# Fitting a helical minibinder to a DUF559 domain

A protein surface rich in lysine and arginine poses an awkward chemical problem. Its charges are comfortable in water, and a binder that covers them must replace the interactions they lose. The site here, on a DUF559 domain-containing protein from Bacteroidota, combined basic residues on helices, strands and loops with an N-terminal loop carrying both acidic and hydrophobic side chains.

Target sequence: MSDMFFGASAEIKRRAKELRKMLTPVEKVLWEVLRNRQLNELKLRRQHPISRFIVDFYCHEHQLIVEVDGEVHLDIDQKERDEGRTFELEELGLKVIRFTNKEVYSDLENVLRKIVSTCKDE

Starting design, a 73-residue minibinder: MLSKKEQEKFLDDSHDLAERYFYKAKKEGNEKVVKLALKVADVIYDAIDAKDDEEFYKFYDKVRKLLKELKAQ

Predicted complex (target, then binder):
Amino acid sequence: MSDMFFGASAEIKRRAKELRKMLTPVEKVLWEVLRNRQLNELKLRRQHPISRFIVDFYCHEHQLIVEVDGEVHLDIDQKERDEGRTFELEELGLKVIRFTNKEVYSDLENVLRKIVSTCKDE
Amino acid sequence: MLSKKEQEKFLDDSHDLAERYFYKAKKEGNEKVVKLALKVADVIYDAIDAKDDEEFYKFYDKVRKLLKELKAQ
Repeated sequence: MSDMFFGASAEIKRRAKELRKMLTPVEKVLWEVLRNRQLNELKLRRQHPISRFIVDFYCHEHQLIVEVDGEVHLDIDQKERDEGRTFELEELGLKVIRFTNKEVYSDLENVLRKIVSTCKDE
Repeated sequence: MLSKKEQEKFLDDSHDLAERYFYKAKKEGNEKVVKLALKVADVIYDAIDAKDDEEFYKFYDKVRKLLKELKAQ
């Protein structure tokens, strides 16, 4: 069953609104090609509150989360936190795909192809 | 002409309204209204992400029209 915020608290919604006022450099690169339904008419929402998380990009129609991971994947503790986050989001029925900063900067066409193909695999 | 503060308030109020219809319709099993409320939310996000006033007012008009349809349900 679809949901708008998957139980996100008022505090998480407020934080998401503040985050939407800012874009990291890598998120800006990706957003410029995602915004305004430019990619296959897909509507992506930036910094969308879901449960206890705020996700980088969310497509409601396809129940898809797109995350751009920073360079903080240098230690095992951060990797475990990311895996736990993914598990919780997938338990809500959401698909999660992740890209590194490098992939967005250096292989953007492939990033976009993966987003589109994930929506079509439904 | 709405100021930036007035634009933000309109979008916040519109989203709050769409959210109320969504959860009420979801509770009632009214899938038509659920889908319409989600469409309203998507267009509200279009307006939030508008690059300039011209694009904002395009989506502003759509939000107003869709909210009217939602209220008529």

All structures and outcomes here were predicted by computer, and none was tested experimentally. Each mutant made one change to the binder and was compared with the baseline, meaning the best design up to that point.

## 1. E19->M

The binder's E19, on helix 1, lay against the target's M4 and F5 and formed a salt bridge with its K13. Methionine in this position was predicted to diminish binding sharply, and no reliable complex emerged. Methionine is a reasonable neighbour for hydrophobic residues but cannot pair with a lysine, so the missing charge was a likely cause.

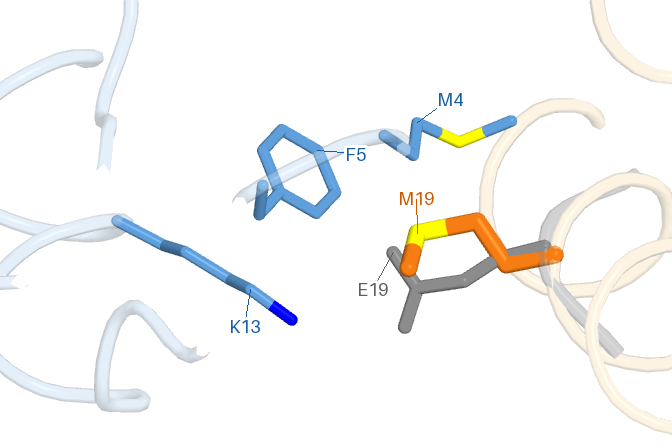
E19->M laid onto the baseline's pose near the target's M4, F5 and K13, with the old side chain gray, the new one orange and target residues blue. These views use one predicted model apiece and draw its polar contacts as dashes; some don't hold up in repeat predictions, and the text doesn't count them.

## 2. A18->V

A18, also on helix 1, had no consistent contact with the target. The change to valine was predicted to boost binding, and this mutant became the baseline. V18 just grazed the target's M4, while the binder's E19 stopped resting on that residue. A little more hydrophobic bulk beside the methionine may have helped, although so light a contact is only a partial explanation.

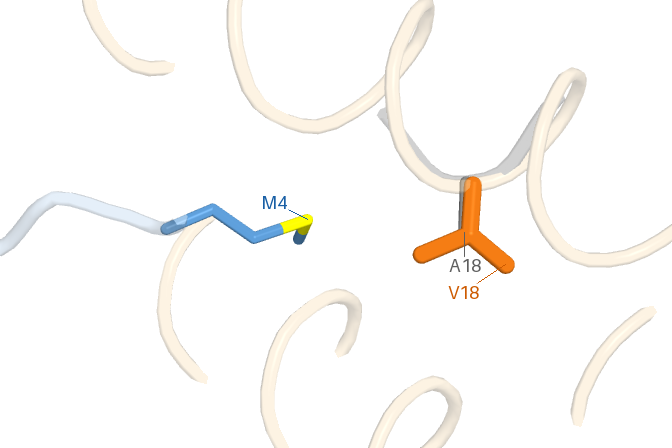
A18->V beside the target's M4.

## 3. F22->Y

The ring of F22, on helix 1, rested on the target's D3 and M4. Adding a hydroxyl to make tyrosine was predicted to diminish binding. Y22 kept both contacts and gained a hydrogen bond to the backbone of the target's S2, so the contacts did not explain the loss. One possibility is that the new bond failed to repay the cost of taking the hydroxyl out of water.

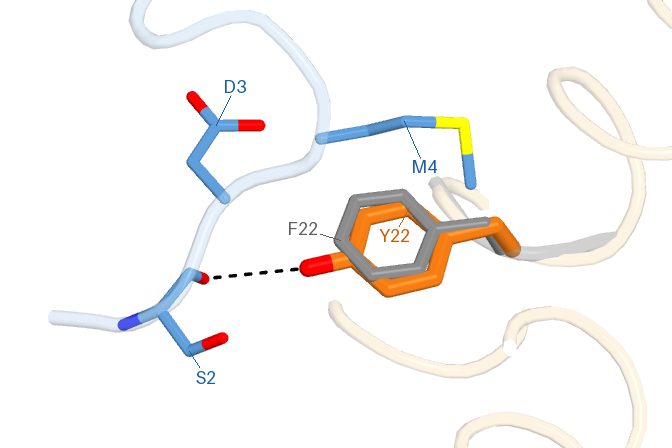
F22->Y with the target's S2, D3 and M4.

## 4. D42->S

On helix 2, D42 sat against the target's K43 and formed a salt bridge with its R45. With serine there, predicted binding fell steeply, and the binder could not be placed with confidence. Serine is polar but short and neutral, and it probably could not stand in for a carboxylate between two basic residues.

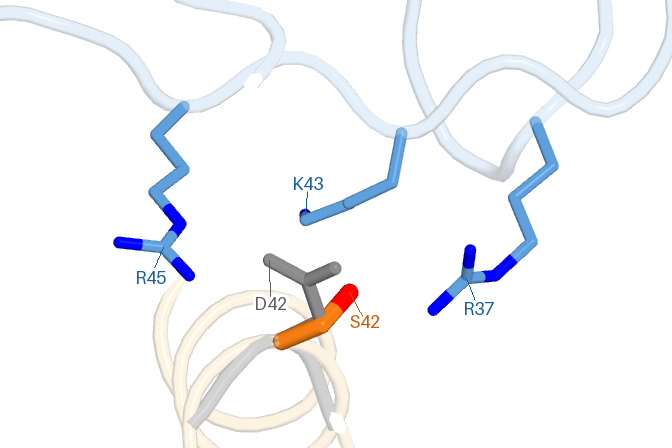
D42->S laid onto the baseline's pose, with the target's R37, K43 and R45.

## 5. E19->Q

E19 now touched the target's F5 and still paired with its K13. Glutamine, which has nearly the shape of glutamate but no charge, was predicted to diminish binding greatly. The complex had no dependable arrangement. Because size and hydrogen bonding ability were largely preserved, this mutant pointed to the negative charge more clearly than methionine had.

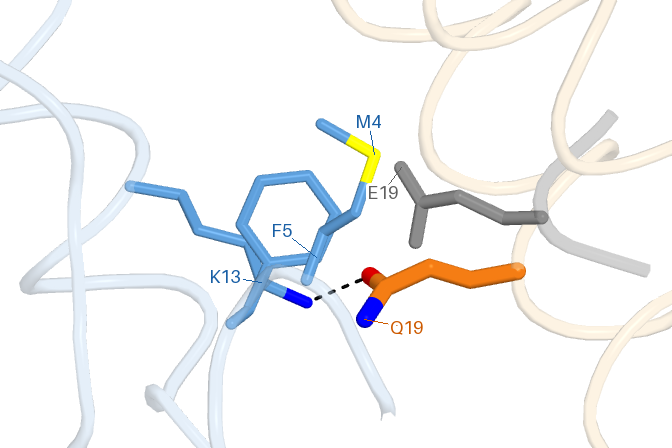
E19->Q near the target's M4, F5 and K13.

## 6. D42->W

This mutant replaced D42, the partner of the target's K43 and R45, with tryptophan. A large loss of binding was predicted, with no trustworthy placement of the binder. The indole may have crowded the site, but small serine had fared poorly too. The simplest reading was that both lacked the charge needed opposite R45.

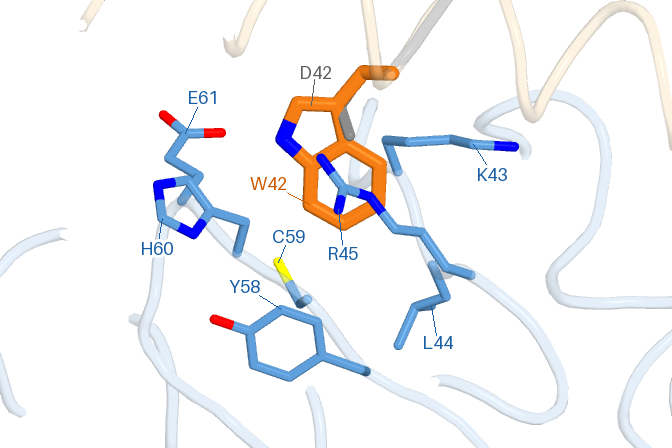
D42->W laid onto the baseline's pose, with target residues including K43, R45 and H60.

## 7. Y45->L

The binder's Y45, on helix 2, lay against the target's R45. Leucine was predicted to diminish binding severely and left the geometry of the complex uncertain. An aromatic ring offers a broad, flat face that suits an arginine side chain. Leucine kept the hydrophobic character, but presumably could not replace that face, the hydroxyl or both.

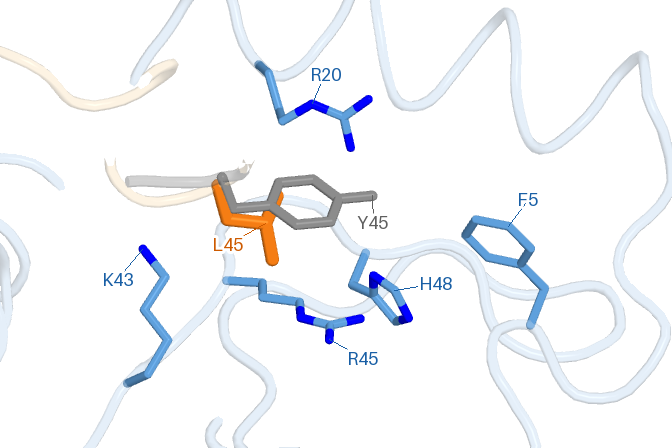
Y45->L laid onto the baseline's pose, with target residues including R20, R45 and H48.

## 8. E55->Q

E55, on helix 3, formed a salt bridge with R35 in a target loop. Its neutral counterpart was predicted to diminish binding. Q55 lost the bridge and only brushed the target's N36. The charge therefore seemed useful, although removing it cost less than the same change at the binder's position 19.

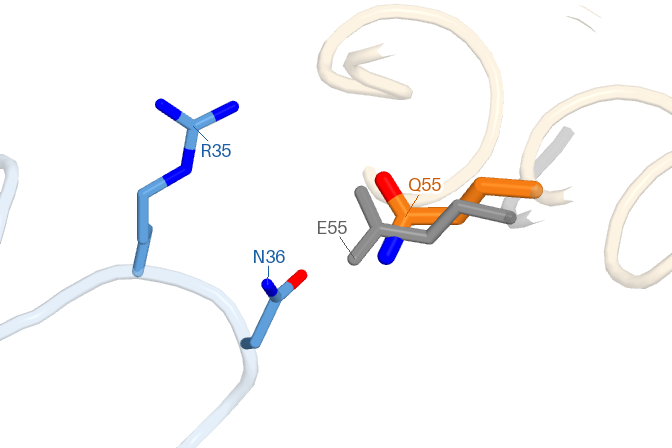
E55->Q with the target's R35 and N36.

## 9. A41->M

A41, on helix 2, made only glancing contact with the target's M4 and R45. Methionine was predicted to leave binding essentially unchanged, so the baseline kept alanine. M41 settled against M4. Elsewhere, the binder's E8 gained a salt bridge to the target's K17, its Y23 a hydrogen bond to the F5 backbone, and its Y45 a contact with R20. These additions brought no clear benefit, a reminder that a busier interface need not be a better one.

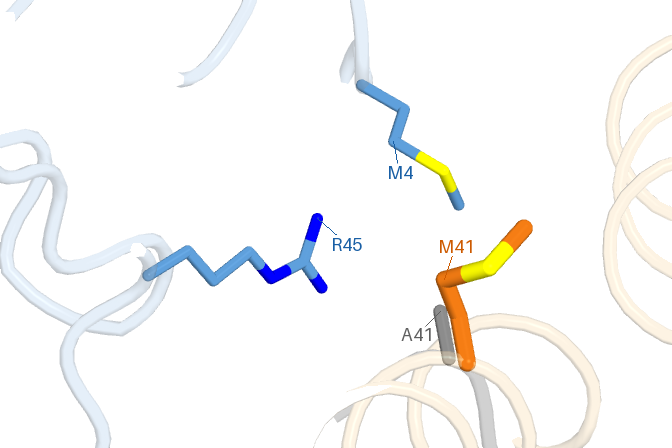
A41->M with the target's M4 and R45.

## 10. F22->I

Isoleucine took the place of F22, whose ring covered the target's D3 and M4. The change was predicted to diminish binding drastically, and no convincing complex formed in the model. Isoleucine is shorter and branches next to the backbone, so it probably could not reproduce the ring's fit against the target loop.

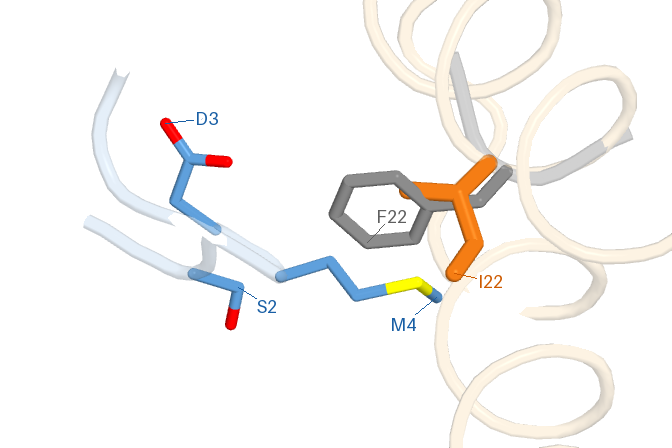
F22->I laid onto the baseline's pose, with the target's S2, D3 and M4.

## 11. Y45->V

Here the binder's Y45, which rested on the target's R45, became valine. Predicted binding dropped heavily, and the binder's position was unresolved. Together with leucine, this suggested that a smaller aliphatic group could not supply tyrosine's reach or chemistry. Neither mutant separated the role of the ring from that of the hydroxyl.

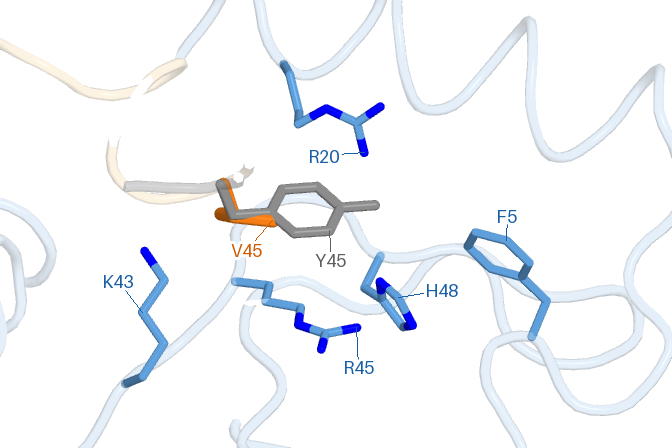
Y45->V laid onto the baseline's pose, with target residues including R20, R45 and H48.

## 12. D49->L

D49, on helix 2, touched the target's W31 and formed salt bridges with its K43 and R46. Leucine was predicted to diminish binding markedly, giving no reliable bound structure. A hydrophobic group might suit the tryptophan, but it offered nothing to the two positive charges, which likely mattered more.

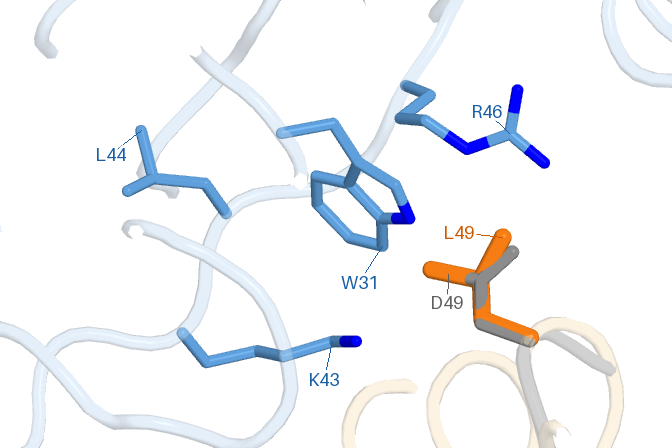
D49->L laid onto the baseline's pose, with the target's W31, K43, L44 and R46.

## 13. K26->N

K26, on helix 1, donated a hydrogen bond to the backbone of the target's S2 and paired with its D3. The prediction for asparagine was a large decline in binding. N26 lost both interactions and scarcely reached S2. The binder's D49 also lost its bridge to the target's K43, while its E8 gained contact and a salt bridge with K17. Lysine's length and charge probably helped secure the target's N-terminal loop.

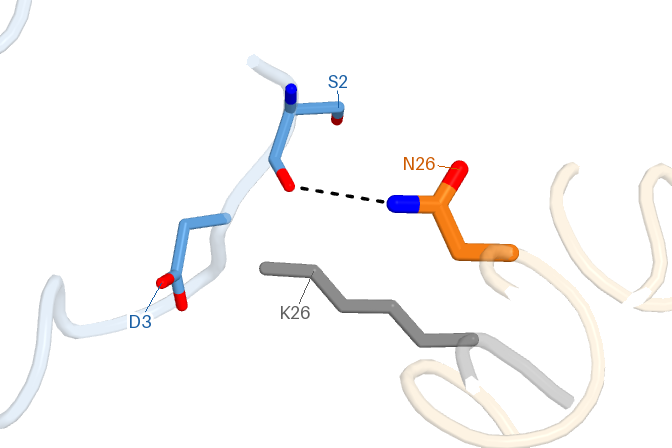
K26->N with the target's S2 and D3.

## 14. L38->Q

L38, on helix 2, leaned on the target's H60. Glutamine was predicted to boost binding greatly, and the new baseline carried it together with V18. Q38 kept the H60 contact and formed hydrogen bonds to the target's D3 backbone and R45, with another to R45 from its own backbone. The binder's D49 lost its bridge to K43. An amide can both donate and accept hydrogen bonds, and it likely satisfied polar groups that leucine could not, linking the target's loop and strand.

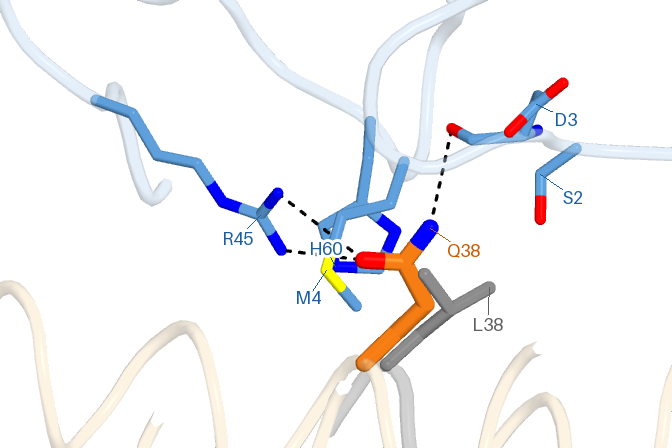
L38->Q with the target's S2, D3, M4, R45 and H60.

## 15. D46->K

D46, on helix 2, formed salt bridges with the target's R37 and K43 and also lay against K43. Reversing its charge was predicted to diminish binding sharply, and the binder had no well-defined placement. Lysine presumably turned two attractions into repulsions, though this mutant could not show what a neutral residue would have cost.

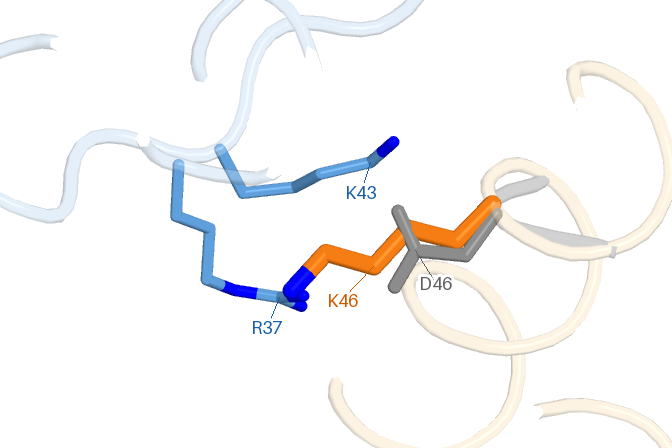
D46->K laid onto the baseline's pose, with the target's R37 and K43.

## 16. F22->M

F22, still resting on the target's D3 and M4, was changed to flexible methionine. A major loss of binding was predicted. The binder adopted a different pose, in which M22 had no lasting target contact. With both aliphatic replacements far behind and tyrosine less so, the site appeared to prefer an aromatic ring, ideally without a hydroxyl.

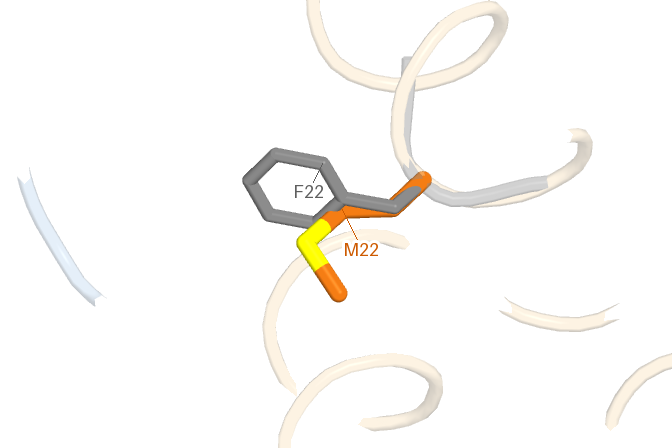
F22->M with the baseline binder laid onto the mutant's pose and no target residue near enough to draw.

## 17. V18->L

The binder's V18 only grazed the target's M4. With leucine, predicted binding stayed about level, and valine was retained. L18 made fuller contact with M4, and the binder's Y23, K26 and V34 gained contacts with the target's F5, D3 and M1, respectively. The position seemed to accept either hydrophobic residue, with no evident reward for growing beyond valine.

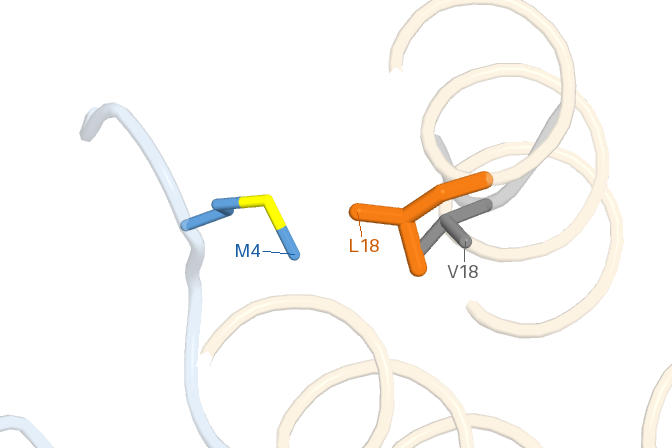
V18->L beside the target's M4.

## 18. E19->W

Tryptophan replaced E19, the neighbour of the target's F5 and partner of its K13. It was predicted to diminish binding greatly, with no credible complex. An indole can in principle interact with both a phenyl ring and a lysine, but here it joined methionine and glutamine as a poor substitute. Their shared lack of negative charge was the likeliest explanation.

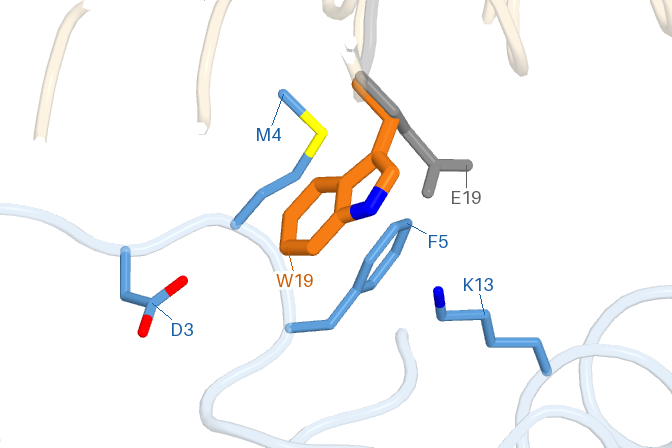
E19->W laid onto the baseline's pose, with the target's D3, M4, F5 and K13.

## 19. H15->Y

H15, on helix 1, lay against the target's F5. Tyrosine was predicted to boost binding substantially and was carried forward. Y15 kept the F5 contact. The binder's E8 gained a salt bridge to the target's K21, its V18 settled onto M4 and its Y23 onto D3, while its D46 no longer lay against K43. The larger ring may have fitted F5 better and seated helix 1 more snugly, though its own contact partner was unchanged.

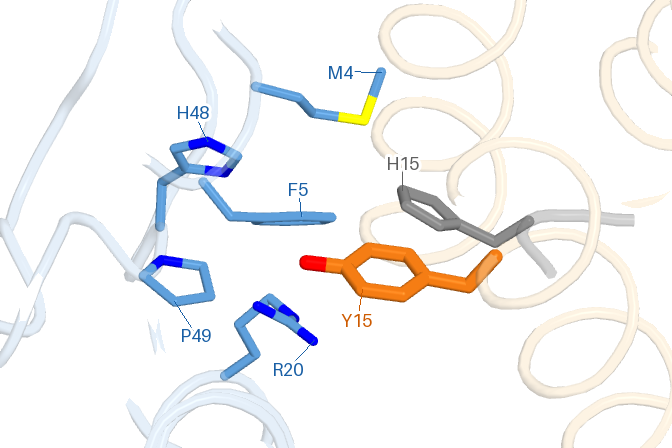
H15->Y with the target's M4, F5, R20, H48 and P49.

## What this target wants from a binder

The best design carried H15->Y + A18->V + L38->Q and was predicted to bind far better than the start, with a confidently modelled interface.

Final design: MLSKKEQEKFLDDSYDLVERYFYKAKKEGNEKVVKLAQKVADVIYDAIDAKDDEEFYKFYDKVRKLLKELKAQ

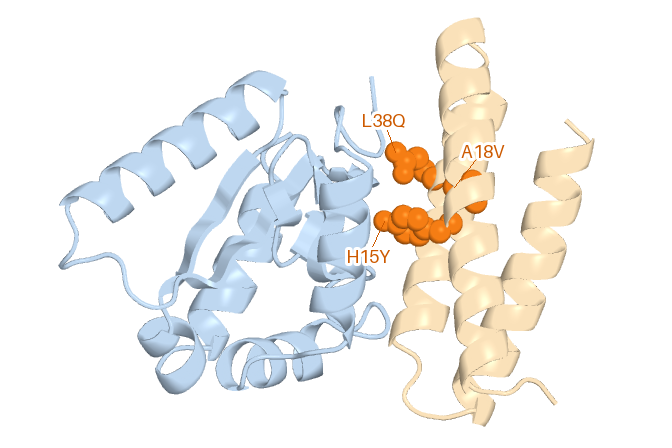
The whole final complex, with the target pale blue, the binder pale orange and side chains that differ from the start as orange spheres.

The predictions favored acidic binder residues opposite the target's basic ones: E19 facing K13, D42 facing R45, D46 facing R37 and K43, D49 facing R46 and, less critically, E55 facing R35. The binder's E8 and D12 also paired with target lysines, but were never varied.

Along the target's N-terminal loop, the predictions favored tyrosine at binder position 15 against F5, valine or leucine at 18 against M4, phenylalanine at 22 over D3 and M4, and lysine at 26 reaching the S2 backbone. On helix 2, they favored glutamine at 38, linking the target's D3 backbone and R45, and tyrosine at 45, which in the final model lay against the target's R20, R45 and H48.

The changes to avoid, by these predictions, were removing or reversing the tested negative charges, swapping lysine 26 for a short neutral residue, replacing the rings at 22 or 45 with aliphatic groups, and adding a hydroxyl at 22. Extra bulk at 41, or beyond valine at 18, added contacts without a predicted gain.